# Shaping a nanobody against the ParE protein

The target is ParE from Rhizobiaceae, a plasmid stabilization protein belonging to a family of bacterial toxins.

Target sequence: MEVVYLPQAVADLRWMRRYYVSIFPQGAKRAREQVVATERLLSGNPHVGEMLGIADVREFPIRRTPFTFIYRIRSERVEILRVWDQRGDPGRFSV

The binder is a 118-residue nanobody.

Starting sequence: QVQLVESGGGLVQAGGSLRLSCAASGSLSLISRLGWYRQAPGKERELVAAIKRSSTRTYYADSVKGRFTISRDNAKNTVYLQMNSLKPEDTAVYYCAAIDVLLQKIYWGQGTQVTVSS

Structure prediction before any mutation:
């Protein structure tokens, strides 16, 4: 099943990459590898994520990172809605 | 709109315990997590603990693991933070938070002061 990033998730990925470049540049390659591995897992096993309790939205952690895919399943694809930082940086998410 | 009301803060000696409560009300249908942040003077607000609305799964900051426990009462839409073995560095304003991960938006309570004396 194809994995597609919606526009908000693309922006989240850019923030995640900037975080690794600025804080943990040595870990950036491994984080990228974990993202790819998680994409492949969801592509083959789209129902593995825990239901979020909101509509048909699920979440699945990106191993060895503080990040989690927030996604939903459509008939022909897995749609990544957000890439959530479990540490919840308020500077990024404040109202 | 979301309303959050904290209670249970106060002054306690190091090694002591406190239990914080947060009653959530309003439009909670899109809220995926409830949690606690804290902010010490001159520091940035940081996530302390969170609990998912749909499960019993929790998150803790490394600095509080093993000492703090988050829990909830779904019937009352209330989240609790049990804080044990308190240290002076736990001194902060503690904010209840309701988290919408889809919008990446955090709704804040007014905060409750926790002061841990040595």
């Amino acid at each position: 099943m194809e994995v597609v990033y919606l526009p908000q998730a693309v922006a989240d990925l850019r923030w995640m990459r900037r975080y690794y470049v600025s804080i943990f540049p040595q870990g950036a390659k491994r984080a990228r590898e974990q993202v790819v591995a998680t994409e492949r897992l969801l592509s083959g096993n789209p129902h593995v994520g825990e239901m979020l309790g909101i509509a048909d939205v699920r979440e699945f952690p990106i191993r060895r990172t503080p990040f989690t895919f927030i996604y939903r399943i459509r008939s022909e694809r897995v749609e990544i809605l957000r890439v959530w930082d479990q540490r919840g940086d308020p500077g990024r998410f404040s109202v | 709109q979301v309303q959050l009301v904290e209670s249970g803060g106060g002054l306690v000696q190091a090694g002591g315990s406190l239990r914080l409560s947060c009653a959530a009300s309003g439009s909670l249908s899109l809220i995926s997590r409830l949690g606690w942040y804290r902010q010490a003077p001159g520091k940035e607000r940081e996530l302390v603990a969170a609990i998912k609305r749909s499960s019993t799964r929790t998150y803790y900051a490394d600095s509080v693991k093993g000492r703090f426990t988050i829990s909830r009462d779904n019937a009352k839409n209330t989240v609790y933070l049990q804080m044990n073995s308190l240290k002076p560095e736990d001194t902060a304003v503690y904010y209840c938070a309701a988290i919408d991960v889809l919008l990446q938006k955090i709704y804040w309570g007014q905060g409750t002061q926790v002061t841990v004396s040595s």

The site spans strands and loops in the target's C-terminal half. It mixes hydrophobic residues (L52, I70, W84, F93) with charged ones (E50, E59, R82, R92), and the nanobody meets it with all three CDR loops and part of its framework. Numbering runs sequentially along each chain, without an antibody numbering scheme.

All structures and outcomes here are predicted by a model, and none is measured. Each variant is made from the best design so far, the incumbent, and compared with it. Swaps always refer to the binder.

## CDR1 and CDR3 at the central strands

The first swap is R33E. In CDR1, R33 forms a salt bridge with the target's E59 and rests against W84. The modelled interaction gets weaker, and the starting design stays. The variant has no reliable docked position, probably because an acid now faces an acid where opposite charges once paired.

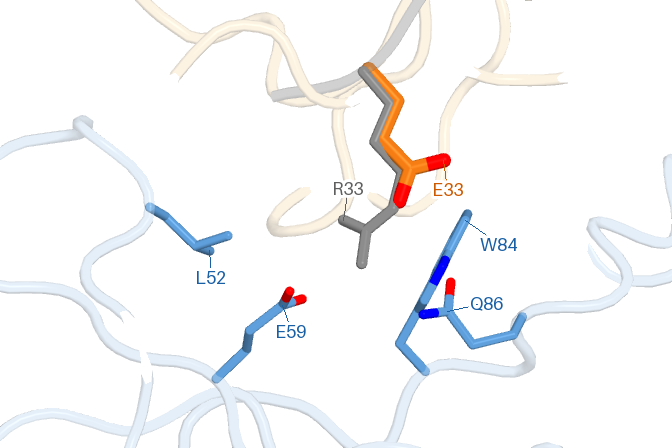
The R33E swap near L52, E59, W84 and Q86, with the old side chain in gray, the new one in orange and target residues in blue. Here and below, any dashes link polar atoms that lie close in one sampled model; the text follows the consensus of the predictions, so the two can differ.

Next come S54A, L102P and Q104N together. S54 in CDR2 hydrogen-bonds to the target backbone at M51 and L52. In CDR3, L102 lies against V57 and L81 with a backbone bond to R82, while Q104 bonds to D12 and R92 and contacts R82, W84 and F93.

Computed binding goes up, and all three swaps carry forward. A54 sits against the target's L52, and P102 against L52 and I54. The shorter N104 hydrogen-bonds to W84 and the R92 backbone, and pairs its main chain with S94. The binder's I99 also reaches F93, although K52 loses its packing against E59. CDR3 may be better seated, but no single swap can take the credit.

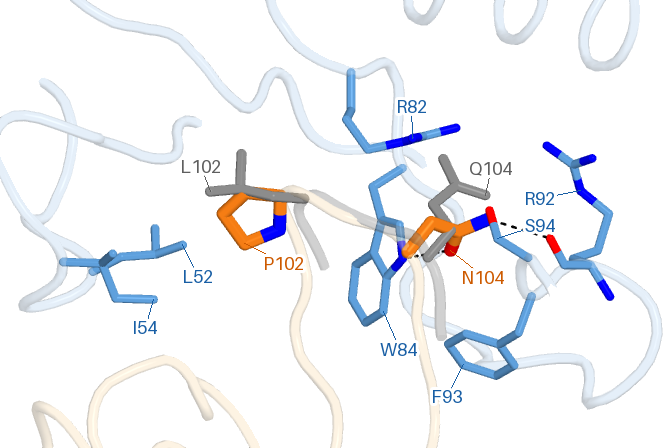
Q104N and L102P beside target residues L52, I54, R82, W84, R92, F93 and S94.

R33H, P102W and N104W alter the partner of E59, the proline on L52 and I54, and the asparagine between R82 and F93. The modelled interaction becomes much weaker, with no trustworthy placement. Two tryptophans may overcrowd the interface, and the mostly neutral histidine is unlikely to replace a salt bridge.

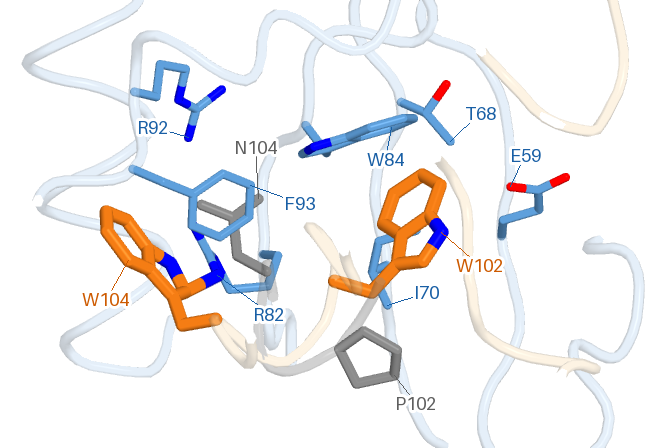
N104W and P102W among target residues E59, I70, R82, W84, R92 and F93.

I106L changes only the branching of a CDR3 side chain that leans on the target's F93. Computed binding falls sharply, and no dependable complex emerges. Isoleucine branches next to the backbone and favors an extended chain, so it may support both the loop's shape and its fit against the ring.

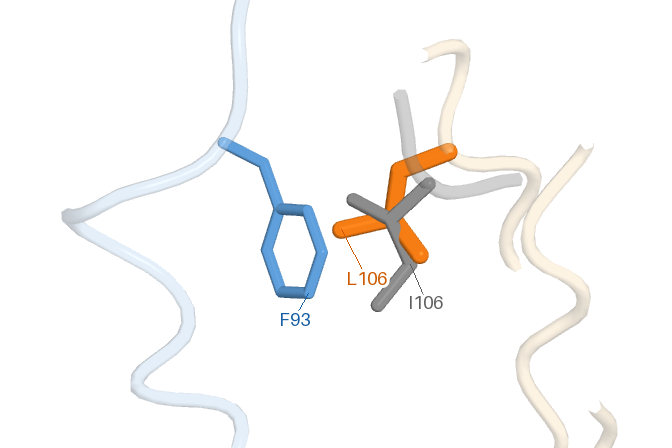
I106L overlaid on the incumbent's pose, next to the target's F93.

## The rim around I54 and the neighboring loops

L30E puts a charge on a CDR1 residue that only grazes the target's I54. Computed binding is essentially unchanged, so the incumbent remains. E30 is just as peripheral, and presumably leaves its charge in solvent.

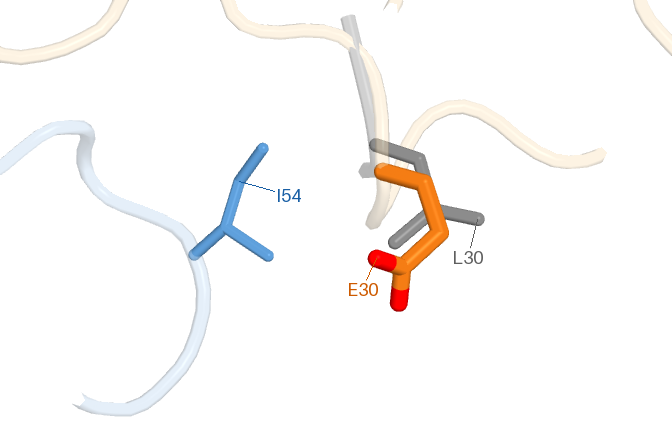
L30E beside the target's I54.

Another variant combines A54G, P102D and L103F. A54 and P102 cover the target's L52, P102 also meets I54, and L103 makes a backbone hydrogen bond to S94. The modelled interaction gets far weaker, and the binder's position becomes uncertain. Removing a methyl group and putting an acid against a hydrophobic patch are plausible causes, though the added phenylalanine could also contribute.

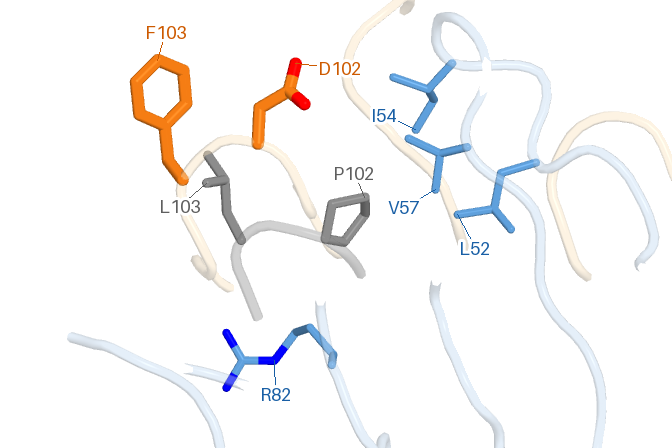
L103F and P102D overlaid on the incumbent's pose, near target residues L52, I54, V57 and R82.

S29D changes another CDR1 residue at the fringe of the target's I54. The modelled interaction holds about level, and the swap is not kept. D29 remains marginal, suggesting that this rim tolerates an acid without gaining from it.

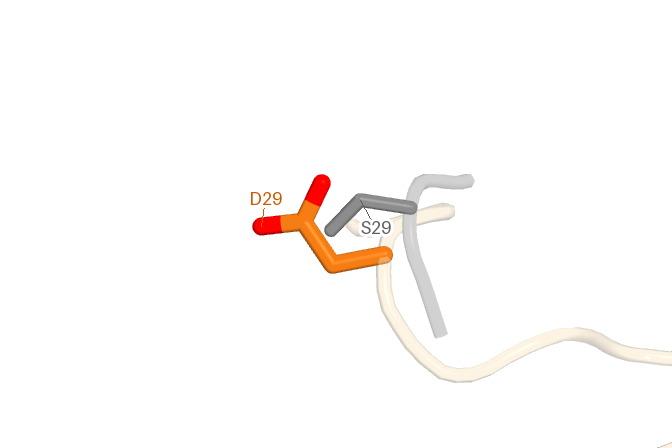
S29D, with no target residue near enough to be drawn.

L30E returns, paired with R57T in CDR2. L30 skims I54, and R57, which began in a salt bridge with the target's E50, now only brushes it. Computed binding rises, making this the incumbent. Both new residues stay peripheral, while the binder's K52 again packs against E59. Since L30E alone made no difference, R57T or the pairing is the likely cause. Shortening residue 57 may give K52 room to settle.

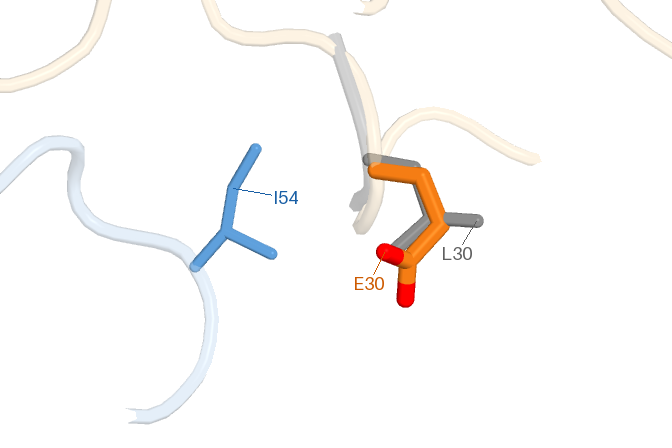
L30E and the neighboring target residue I54.

S29Y, E30N and N104E change two residues bordering I54, along with the asparagine that contacts R82 and F93 and bonds to the target backbone at R92 and S94. Computed binding drops steeply, leaving no credible docking. N104E is the natural suspect, since glutamate's side chain cannot donate hydrogen bonds as an amide does, but the rim swaps are not excluded.

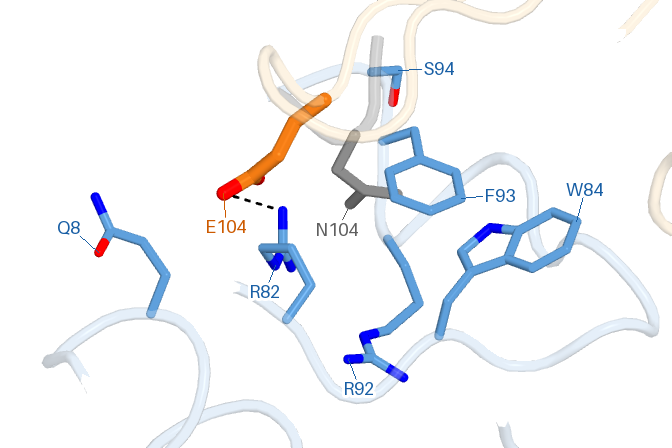
N104E among target residues Q8, R82, W84, R92, F93 and S94.

## The hydrophobic patch and the target's tail

In the variant with A54V, V101M and L103R, the original residues contact L52, nestle against I70 and W84, and bond to S94, respectively. The modelled interaction gets weaker. V54 extends to the target's G53, M101 keeps valine's partners, and the binder gains contacts from K52 to E50 and from R53 to the G53 backbone. However, R103 loses the S94 bond and sits near the like-charged R82, which may outweigh those additions.

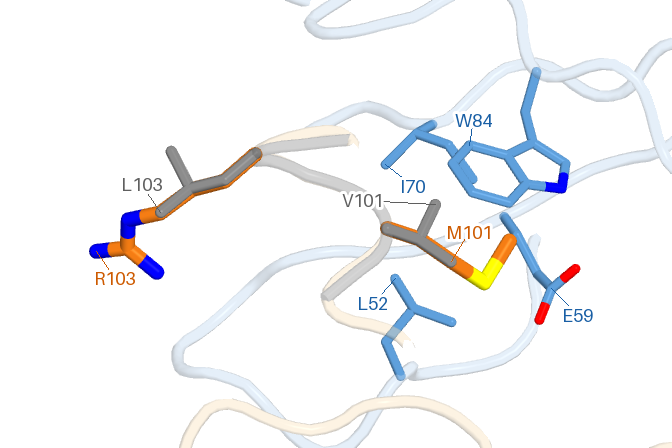
V101M and L103R near target residues L52, E59, I70 and W84.

S32F and Y59L replace a small CDR1 residue against the target's L52 and a CDR2 tyrosine that just reaches Q86. Computed binding goes down a long way, with no convincing arrangement of the complex. Phenylalanine may not fit the space serine occupies, although Y59L cannot be cleared.

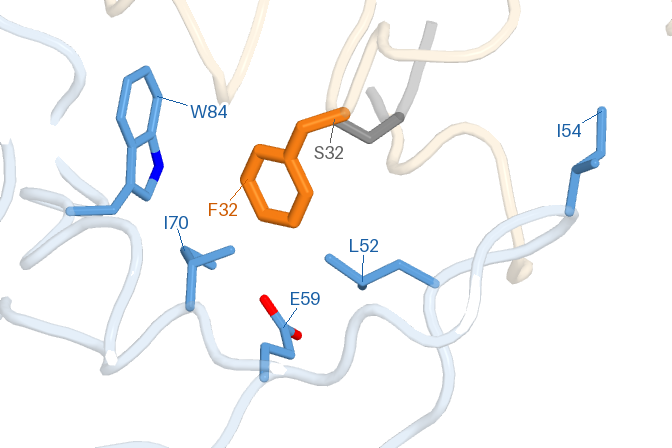
S32F with target residues L52, I54, E59, I70 and W84.

K105S shortens a CDR3 residue lying loosely along the target's tail at F93, S94 and V95. The modelled interaction weakens. S105 still skirts F93 and S94 but no longer reaches V95. So faint a contact does little to explain the loss.

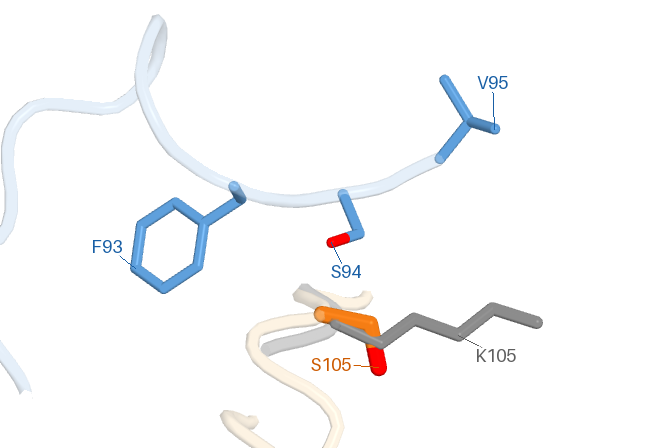
K105S alongside the target's F93, S94 and V95.

S55N, L103R and N104T change CDR2's hydrogen bond to E50 and the two CDR3 residues that bond to S94. The result is a much weaker modelled interaction. N55 keeps the E50 bond, and T104 retains the S94 pairing and bonds to R82, but not to the R92 backbone. R103 again loses its S94 bond, and P102 leaves I54 while the binder's Y59 meets R87. The pattern suggests a shift in how CDR3 sits.

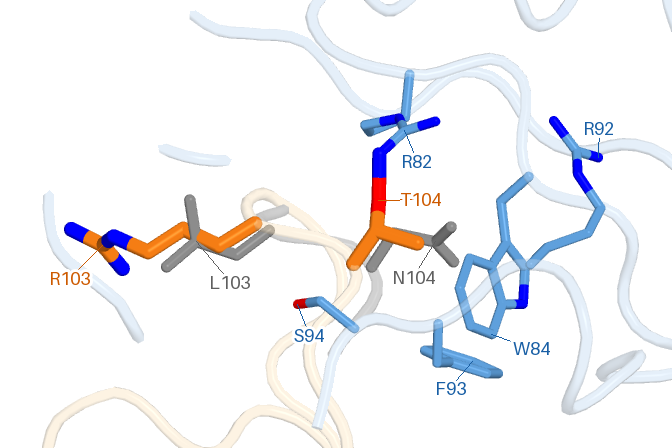
N104T and L103R near target residues R82, W84, R92, F93 and S94.

## The E59 salt bridge and the length of CDR3

R33K preserves the positive charge of the residue paired with the target's E59. Computed binding goes down heavily, and the model cannot place the binder with assurance. Charge alone seems insufficient: arginine's longer reach and flat guanidinium group probably suit the space between E59 and W84.

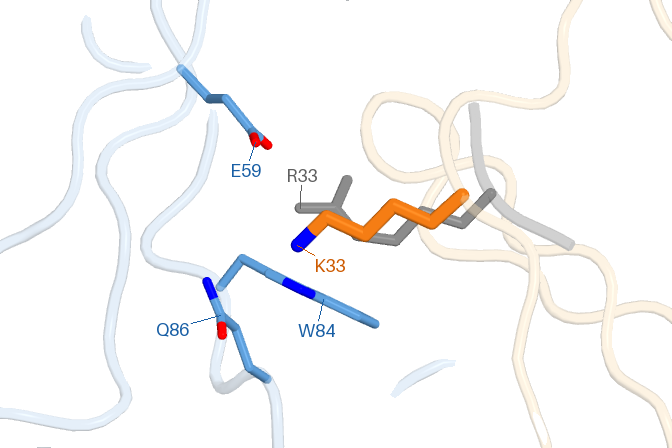
R33K near target residues E59, W84 and Q86.

R33H, N104E and K105F together alter the E59 salt bridge, the bonds to R92 and S94, and the loose contact with the tail. The modelled interaction is far weaker, and the binding geometry is unresolved. Losing R33 could suffice, given the single swaps there, so little can be learned about the other two.

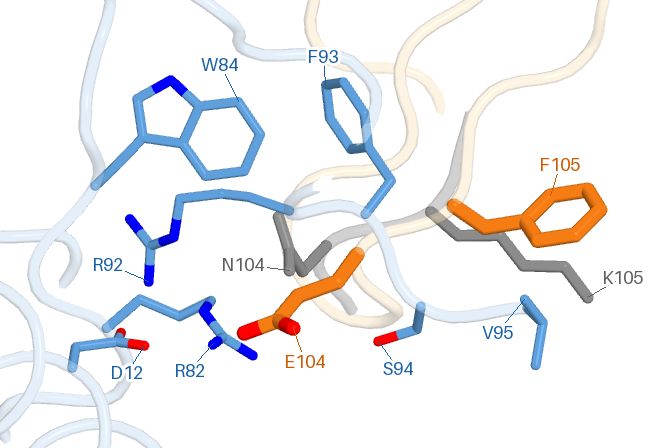
N104E and K105F overlaid on the incumbent's pose, near target residues D12, R82, W84 and F93 to V95.

P102I and I106M exchange the residues on the L52 and I54 patch and on F93 for other hydrophobic ones. Computed binding goes down. I102 keeps proline's partners, adding V57 and a backbone bond to R82, and the binder's V101 reaches L52. M106 stays on F93, but framework residue W108 comes away from the target's P90. That loss, or a more flexible loop, may cancel the gains.

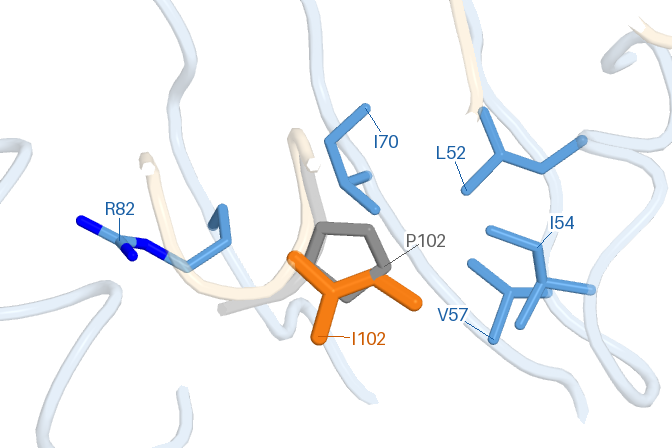
P102I with target residues L52, I54, V57, I70 and R82.

L103A and N104R again address the pair that bonds to the target's S94, with N104 also contacting R82, R92 and F93. The modelled interaction weakens greatly. R104 forms a salt bridge with D12 but lies close to the positive R82. The S94 bonds vanish, the binder's I99 and I106 both leave F93, and K52 no longer packs against E59. The new bridge appears to be poor compensation for releasing the tail.

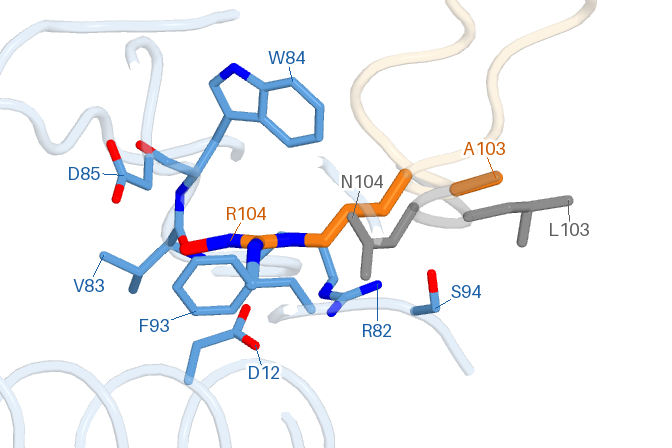
N104R and L103A among target residues D12, R82 to D85, F93 and S94.

D100N removes the charge from a CDR3 residue with no consistent target contact. Computed binding goes up, and this variant becomes the incumbent. N100 only brushes the target's I54, so direct contacts do not account for the gain. One possibility is that a neutral amide is easier to accommodate beside a hydrophobic patch.

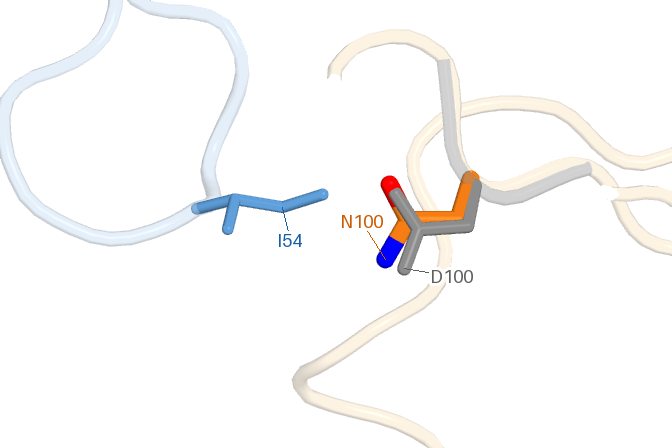
D100N near the target's I54.

N104E is combined with I106F. In the incumbent, N104 bonds to W84, R92 and S94, and I106 rests on F93. Computed binding declines markedly. E104 makes salt bridges with R82 and R92, but approaches the acidic D12 and gives up asparagine's hydrogen bonds. F106 moves to W84 and P90, and the binder's I99 trades F93 for W84. Here too, new salt bridges seem unable to make up for a rearranged tail contact.

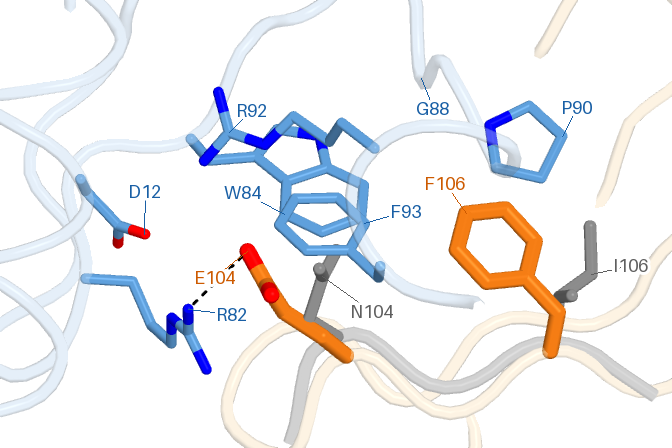
N104E and I106F with target residues D12, R82, W84, G88, P90, R92 and F93.

## What the ParE surface asks of a binder

The best design overall is the D100N variant, which carries L30E, S54A, R57T, D100N, L102P and Q104N. Its modelled interaction is much stronger than that of the starting design, although the predicted interface is only moderately confident.

Final sequence: QVQLVESGGGLVQAGGSLRLSCAASGSLSEISRLGWYRQAPGKERELVAAIKRASTTTYYADSVKGRFTISRDNAKNTVYLQMNSLKPEDTAVYYCAAINVPLNKIYWGQGTQVTVSS

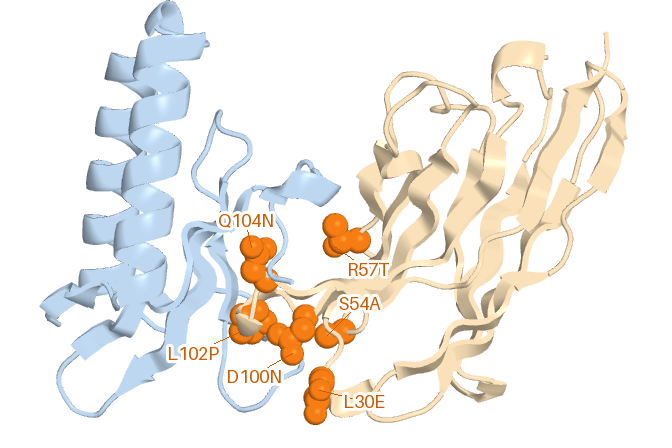
The final complex, with the target in pale blue, the binder in pale orange and side chains that differ from the start as orange spheres.

The predictions favor positive and polar groups opposite the target's acids: arginine specifically at binder position 33 for E59, with K52 pairing with E50 and E59, and S55 bonding to E50. For the hydrophobic patch of L52, I54, I70 and W84, they favor compact side chains, as in S32, V101 and P102, with neutral asparagine at neighboring position 100.

The target's tail is best held by L103 and N104 bonding to its backbone, I99 and I106 against F93, and framework residues Y37 and W108 against P90. Positions 29 and 30 each tolerate an acid, while K105 is preferred to serine.

The predictions argue against replacing R33 or I106, even with close relatives. They also disfavor bulky aromatics at 32 and 102, and bulk or charge at 104, though that evidence comes from combined swaps. On this surface, the models prefer a well-seated CDR3 to extra salt bridges.